# Tuning a nanobody against a Streptomyces helix-turn-helix regulator

The target is a helix-turn-helix transcriptional regulator from Streptomyces, or possibly one domain of it. The binder is a 120-residue nanobody.

Target sequence: MPRPTQPDDRVIARRRRVGEQVRRVREHHNLTQLDVCGRSGVDVATYSRIEQGHSSPKLDTLIRIADAIGCELVDFFR

Starting nanobody: QVQLVESGGGLVQAGGSLRLSCAASGSTSGIVTTGWYRQAPGKQRELVAAIQISGSEAYGDFVKGRFTISRGNAKNTVYLQMNSLSVEDTAVYYCAAISRLGPDRYLQYWGQGTQVTVSS

Co-folded model of the target and the binder:
């Protein structure tokens, strides 16, 4: 399969949906973005871009975020 | 304990600028991140900007290059320069800080907030 050089509109839209779910799950747990960054070790710029859908995080990064929040990884994909 | 005191809020006309300051006192050596949140009536509190001791910065999408967070020379003060303000920026602005107390222990501190009102 060829590696795309740029994401298409469908990928961008779905990435933004995942970022929104990360935000919603974090808010449900009454945590700020700064709390999650402090707990997970993810730097604030990276974390902010993940919630905004402006970057494609690695799986390991999402796992660390889920652990910091205290949720299941699957919660970010509902 | 960490105390955070905001200053610099007030009334400004649309298109104008304000500079907010957040001064930290107390046990400040553990602070790893300082940032600004805002809350308008009837809305959820939202991240405006944050800066880490590493120099990493984050901004809310709504900022669109209009605001700049920076750290003062003394390191216990963080500033938010707010340019090109509009009525949508009207809110209470809160300083927040994350302090690391140990390998798995963090505390979050909040200031009391400063009102920013943008008139058209």
């Amino acid at each position: 399969m060829p590696r795309p050089t740029q994401p298409d509109d469908r990928v961008i839209a779905r990435r933004r949906r995942v970022g929104e779910q990360v935000r919603r799950v974090r808010e449900h747990h009454n945590l700020t973005q700064l709390d999650v960054c402090g707990r997970s070790g993810v730097d604030v710029a990276t974390y902010s871009r993940i919630e905004q859908g402006h970057s494609s995080p690695k799986l390991d990064t999402l796992i660390r975020i889920a652990d910091a929040i205290g949720c299941e990884l699957v919660d970010f994909f509902r | 304990q960490v105390q955070l005191v905001e200053s610099g809020g007030g009334l400004v006309q649309a298109g104008g600028s304000l500079r907010l300051s957040c001064a930290a006192s107390g046990s400040t050596s553990g602070i790893v991140t300082t940032g600004w949140y805002r809350q308008a009536p009837g809305k959820q509190r939202e991240l405006v900007a944050a800066i880490q001791i590493s120099g990493s910065e984050a901004y809310g999408d709504f900022v669109k290059g209009r605001f700049t967070i920076s750290r003062g020379n003394a390191k216990n003060t963080v500033y938010l320069q707010m340019n090109s303000l509009s009525v949508e920026d009207t809110a209470v602005y809160y300083c927040a800080a994350i302090s690391r107390l140990g390998p798995d222990r963090y505390l979050q501190y909040w200031g009391q907030g400063t009102q920013v009102t943008v008139s058209s």

The target site is mostly helical, including Q33, L34, D35, C37, G38, R39, V44, A45, S48 and Q52, with T32, D43 and H54 in loops. The nanobody meets it with all three complementarity-determining regions (CDRs) and part of its framework. Numbering is sequential along each chain and follows no antibody scheme. Mutations always refer to the binder.

Every structure and binding outcome here comes from computation, not measurement.

## 1. T33Q

Binder T33, in CDR1, rests against target L34. The predicted affinity conferred by T33Q falls far below that of the starting design. No reliable bound arrangement emerges, and a longer polar side chain may be a poor partner for leucine.

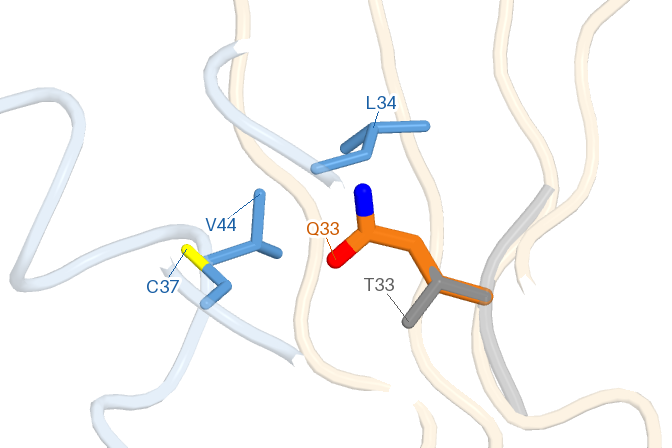
T33Q laid onto the earlier design's pose, with the old side chain gray, the new one orange and target L34, C37 and V44 blue. In every panel, a dashed line is a polar contact in that particular model; the text goes by what most predictions agree on, which may be fewer bonds.

## 2. T33R

Arginine now replaces the same threonine beside target L34. Should T33R be adopted, the target is expected to be held far more weakly. The complex cannot be modelled with confidence, perhaps because burying a charge against a hydrophobic surface is costly.

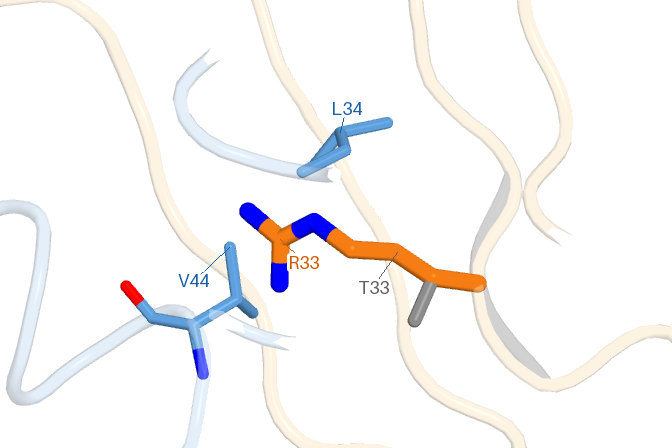
T33R laid onto the earlier design's pose, beside target L34 and V44.

## 3. T34L

Binder T34, next along CDR1, only grazes target L34. Taken alone, the T34L variant may well bind about as tightly as the starting design, the prediction suggests. The new leucine makes no consistent target contact, which probably explains the lack of effect. The mutation is not kept.

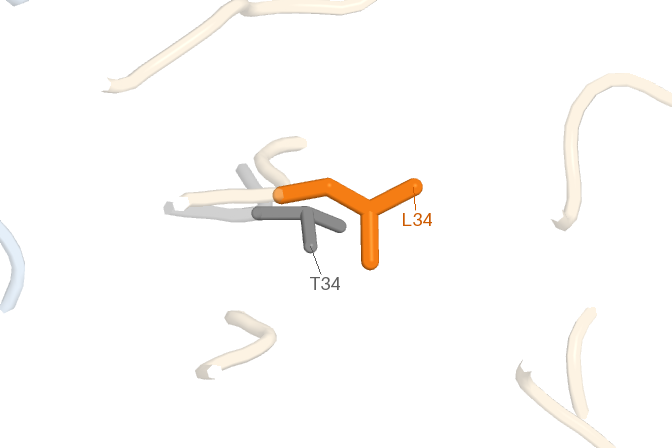
T34L, with no target residue close enough to be drawn.

## 4. T33I

This mutation makes binder T33, which touches target L34, an isoleucine. The computed affinity conferred by T33I far exceeds that of the starting design. Isoleucine keeps that contact and also reaches target C37 and V44. It branches like threonine but is longer and lacks the hydroxyl, so it probably fills this hydrophobic patch better. T33I is carried forward.

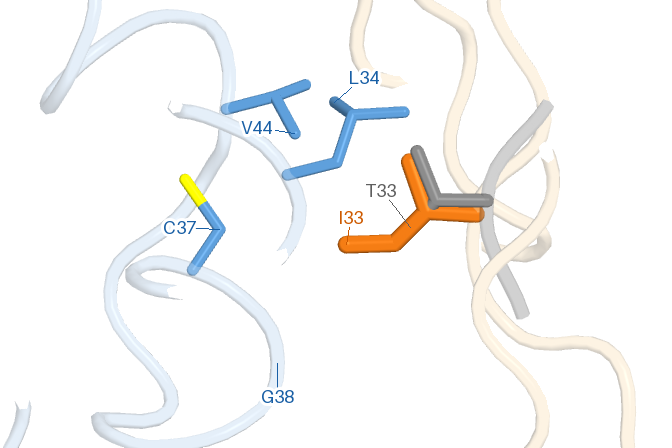
T33I among target L34, C37, G38 and V44.

## 5. Q52Y

Binder Q52, in CDR2, lies against target V44 and hydrogen-bonds to its backbone. Should Q52Y be adopted, the predicted hold on the target will be much weaker. No dependable placement is found. A rigid ring probably cannot reproduce the backbone bond made by glutamine's amide.

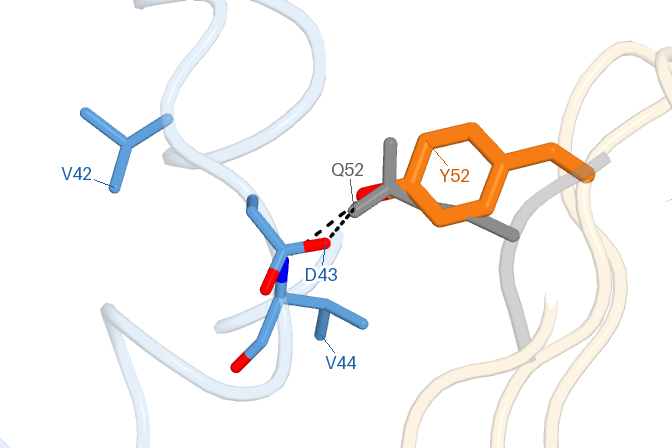
Q52Y near target V42, D43 and V44.

## 6. A58W

Binder A58, also in CDR2, touches target V44. By prediction, the A58W variant may well bind less tightly than the best design so far. Tryptophan adds contacts with target A45 and S48, but binder I33 loses target V44, and binder S56 loses its hydrogen bond to target D43. The rigid ring seems to gain contacts at its neighbours' expense.

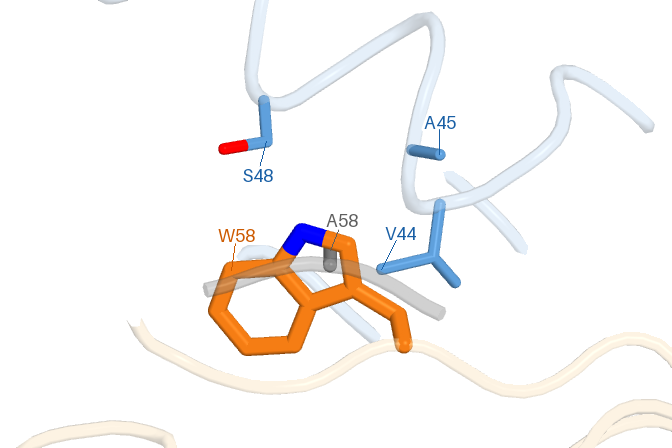
A58W beside target V44, A45 and S48.

## 7. A96D

Binder A96, at the base of CDR3, just brushes target L34. The modelled affinity with A96D trails that of the best design so far by a wide margin. Aspartate now presses against that leucine, while binder Q108 loses its packing against target T32. The likely cost is stripping water from a carboxylate beside a nonpolar side chain.

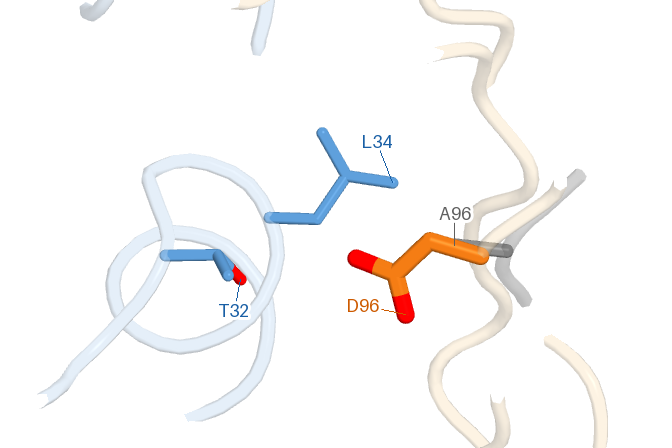
A96D with target T32 and L34.

## 8. I98L

Binder I98, in CDR3, leans on target L34. Should I98L be adopted, the target is predicted to be held more tightly. Leucine touches the same residue. Elsewhere, binder Q52 gains contact with target D43, and binder Y37 loses a hydrogen bond to the backbone of target L34. These shifts do not clearly explain the gain, though leucine's branching may fit better. I98L is carried forward with T33I.

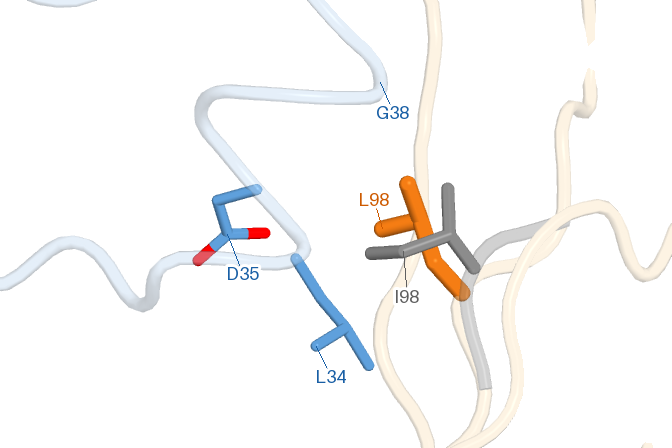
I98L alongside target L34, D35 and G38.

## 9. Y106E

Binder Y106, in CDR3, covers target G38 and R39 and hydrogen-bonds to the glycine's backbone. The Y106E variant is expected to bind less tightly than the best design so far. Glutamate touches only target G38 and forms no salt bridge with the neighbouring arginine. Losing the ring's broad surface is the probable cause.

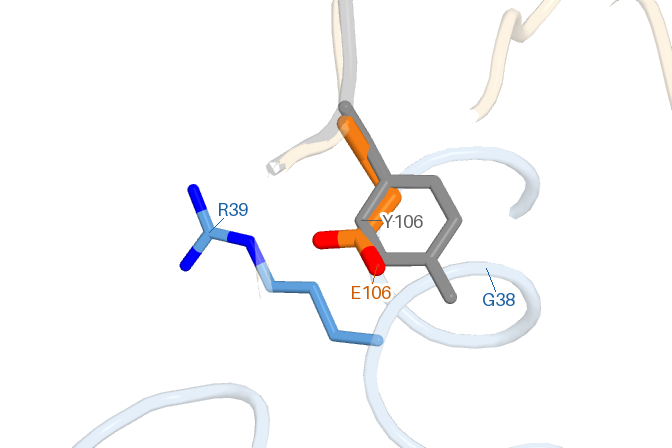
Y106E next to target G38 and R39.

## 10. Y106F

This mutation removes only the hydroxyl from the tyrosine lying over target G38 and R39. The predicted affinity conferred by Y106F roughly equals that of the best design so far. Phenylalanine keeps both contacts without the hydrogen bond, suggesting that the ring does most of the work. Tyrosine stays.

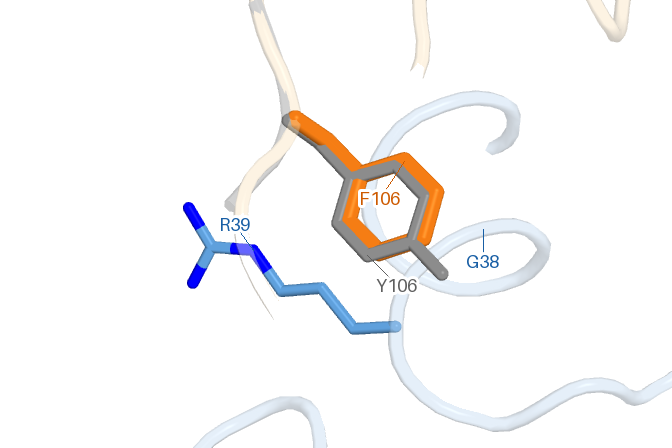
Y106F with target G38 and R39.

## 11. I33Y

Binder I33 now sits against target L34 and V44. Should I33Y be adopted, the computed grip on the target will be far weaker. The variant has no trustworthy docked structure, and tyrosine is plausibly too large for the space isoleucine occupies.

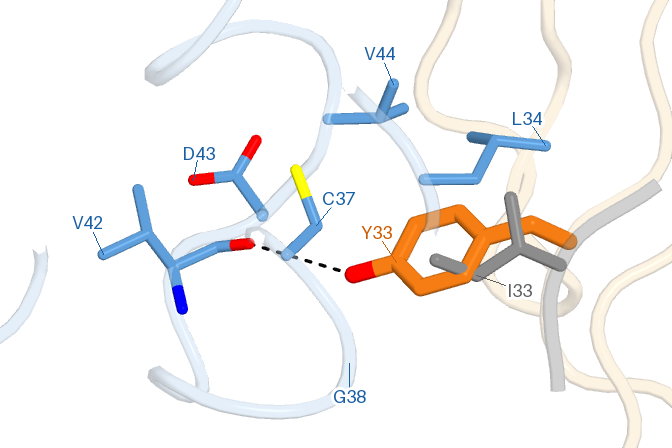
I33Y amid target L34, C37, G38, V42, D43 and V44.

## 12. A58M

Methionine replaces the binder alanine facing target V44. Taken alone, the A58M variant is predicted to bind about as tightly as the best design so far. Methionine also reaches target Q33 and S48, while binder Q52 loses target D43 and binder D61 loses its hydrogen bond to target H54. The flexible chain seems to fit without net benefit, and alanine stays.

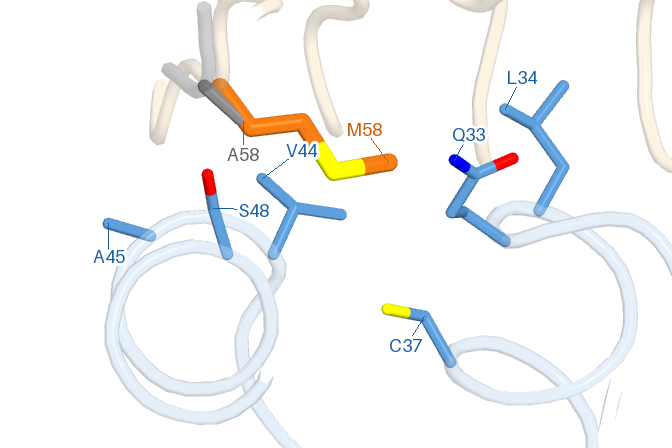
A58M with target Q33, L34, C37, V44, A45 and S48.

## 13. I33A

Here the binder isoleucine spanning target L34 and V44 is trimmed to a methyl group. The computed affinity conferred by I33A lies far below that of the best design so far. Alanine reaches only target L34, and binder Y37 loses its packing against that residue. The patch is probably left underfilled.

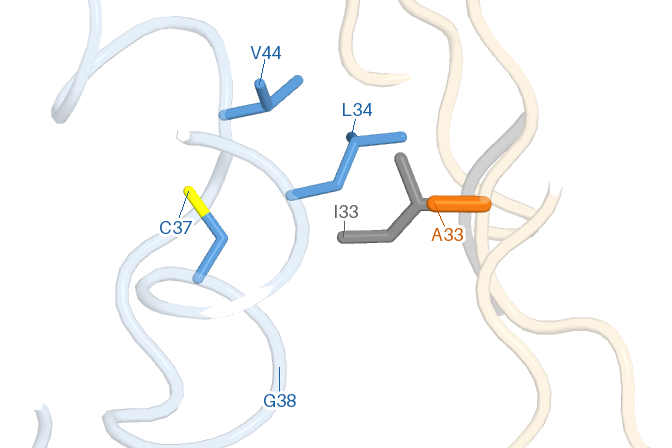
I33A near target L34, C37, G38 and V44.

## 14. E57Y

Binder E57, in CDR2, has only glancing contact with target V44 and A45. Should E57Y be adopted, the target is expected to be held about equally tightly. Tyrosine remains just as marginal, so its larger surface apparently goes unused. The mutation is not kept.

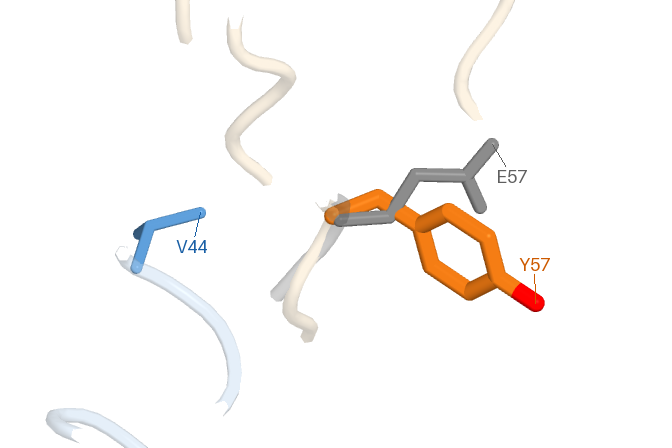
E57Y shown with target V44.

## 15. L98A

Binder L98 rests on target L34. In the modelling, the L98A variant binds less tightly than the best design so far. Alanine still touches that leucine but presumably buries less of it. Isoleucine, leucine and alanine share this partner yet fare differently, so a contact alone says little about the quality of fit.

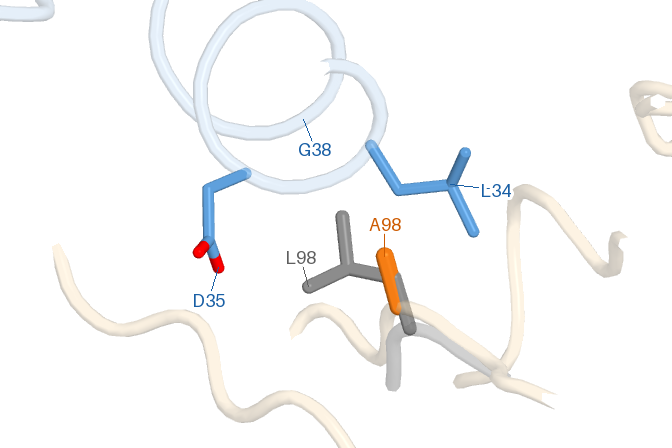
L98A beside target L34, D35 and G38.

## 16. Q52L

Binder Q52 lies along target D43 and V44, hydrogen-bonding to the valine's backbone. The predicted affinity with Q52L falls far short of that of the best design so far, and the bound geometry becomes uncertain. Leucine is close to glutamine in size, so this result, together with Q52Y, points to the amide as the likely requirement.

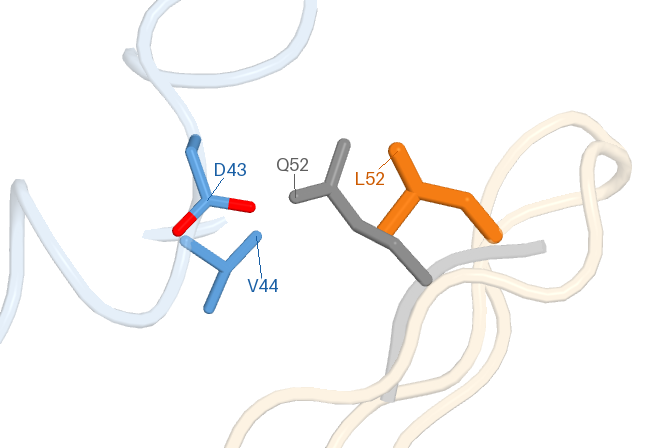
Q52L next to target D43 and V44.

## 17. I33W

Tryptophan replaces the binder isoleucine that contacts target L34 and V44. Should I33W be adopted, the target is predicted to be held far more weakly. As with tyrosine, no convincing complex results. Hydrophobicity seems to help here only within a size limit.

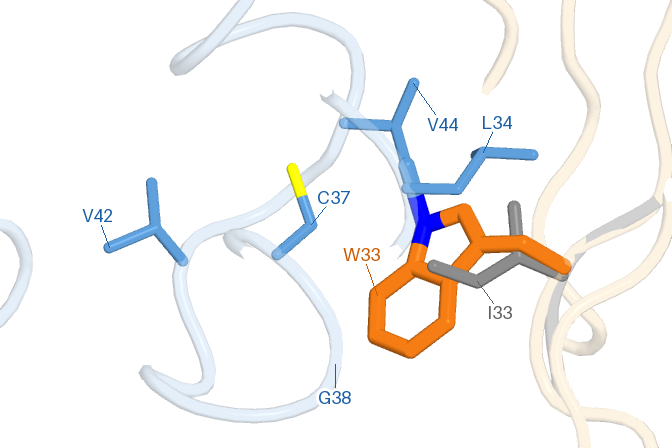
I33W among target L34, C37, G38, V42 and V44.

## 18. E57T

Binder E57, which skims target V44 and A45, becomes a small, neutral threonine. The E57T variant is computed to bind about as tightly as the best design so far. Contact stays minimal, suggesting that neither charge nor size matters much here. Glutamate stays.

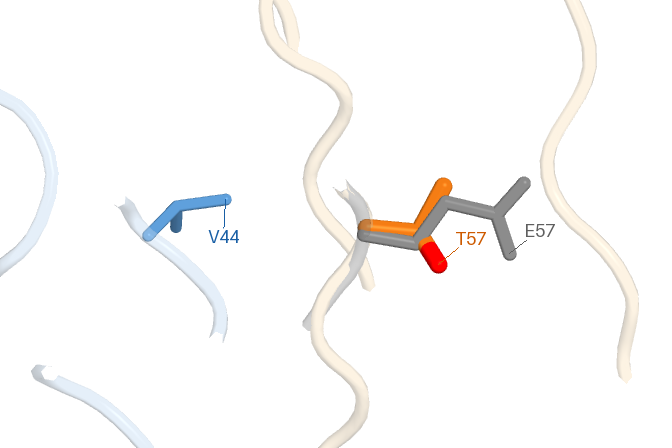
E57T shown with target V44.

## 19. A58V

This mutation adds two methyl groups to the binder alanine touching target V44. The modelled affinity conferred by A58V lags far behind that of the best design so far. Valine also contacts target A45, but binder L98 loses target L34. Since methionine is tolerated and tryptophan costs less, size alone cannot be the reason. Branching next to the backbone may nudge the nanobody out of position.

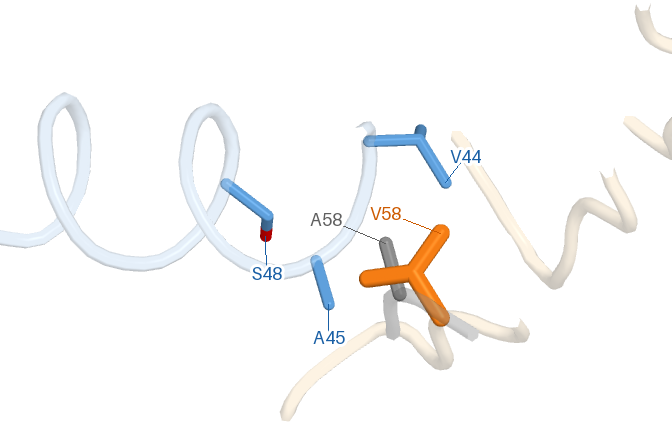
A58V beside target V44, A45 and S48.

## The best design and what this target wants

The best design overall is T33I/I98L. Its interface is modelled with confidence, and its predicted binding is far stronger than that of the starting design.

Final nanobody: QVQLVESGGGLVQAGGSLRLSCAASGSTSGIVITGWYRQAPGKQRELVAAIQISGSEAYGDFVKGRFTISRGNAKNTVYLQMNSLSVEDTAVYYCAALSRLGPDRYLQYWGQGTQVTVSS

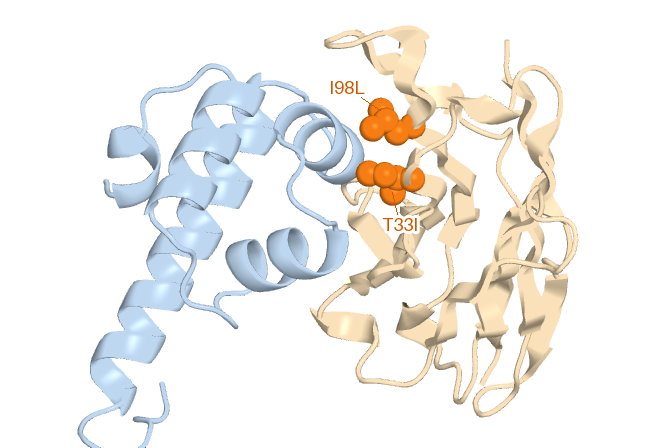
The whole final complex, with the target pale blue, the binder pale orange and the T33I/I98L side chains as orange spheres.

The predictions favor well-fitted aliphatic side chains over target L34 and V44. Binder position 33 does best with isoleucine, far ahead of the smaller, polar, charged and aromatic alternatives tried. Position 98 prefers leucine to isoleucine or alanine.

Around this core, they favor glutamine at binder position 52, bonded to the backbone of target V44, and an aromatic ring at 106, over target G38 and R39. Binder position 58 accepts alanine or flexible methionine, while 34 and 57 tolerate the mutations tried. Binder Y37, L47, S56, Y59, D61, Q108 and W110 also line the modelled interface, but their preferences are untested.

The predictions argue against aspartate at binder position 96, glutamate at 106, valine or tryptophan at 58, and giving up the amide at 52. They favor matching each position's shape and polarity over simply adding contacts.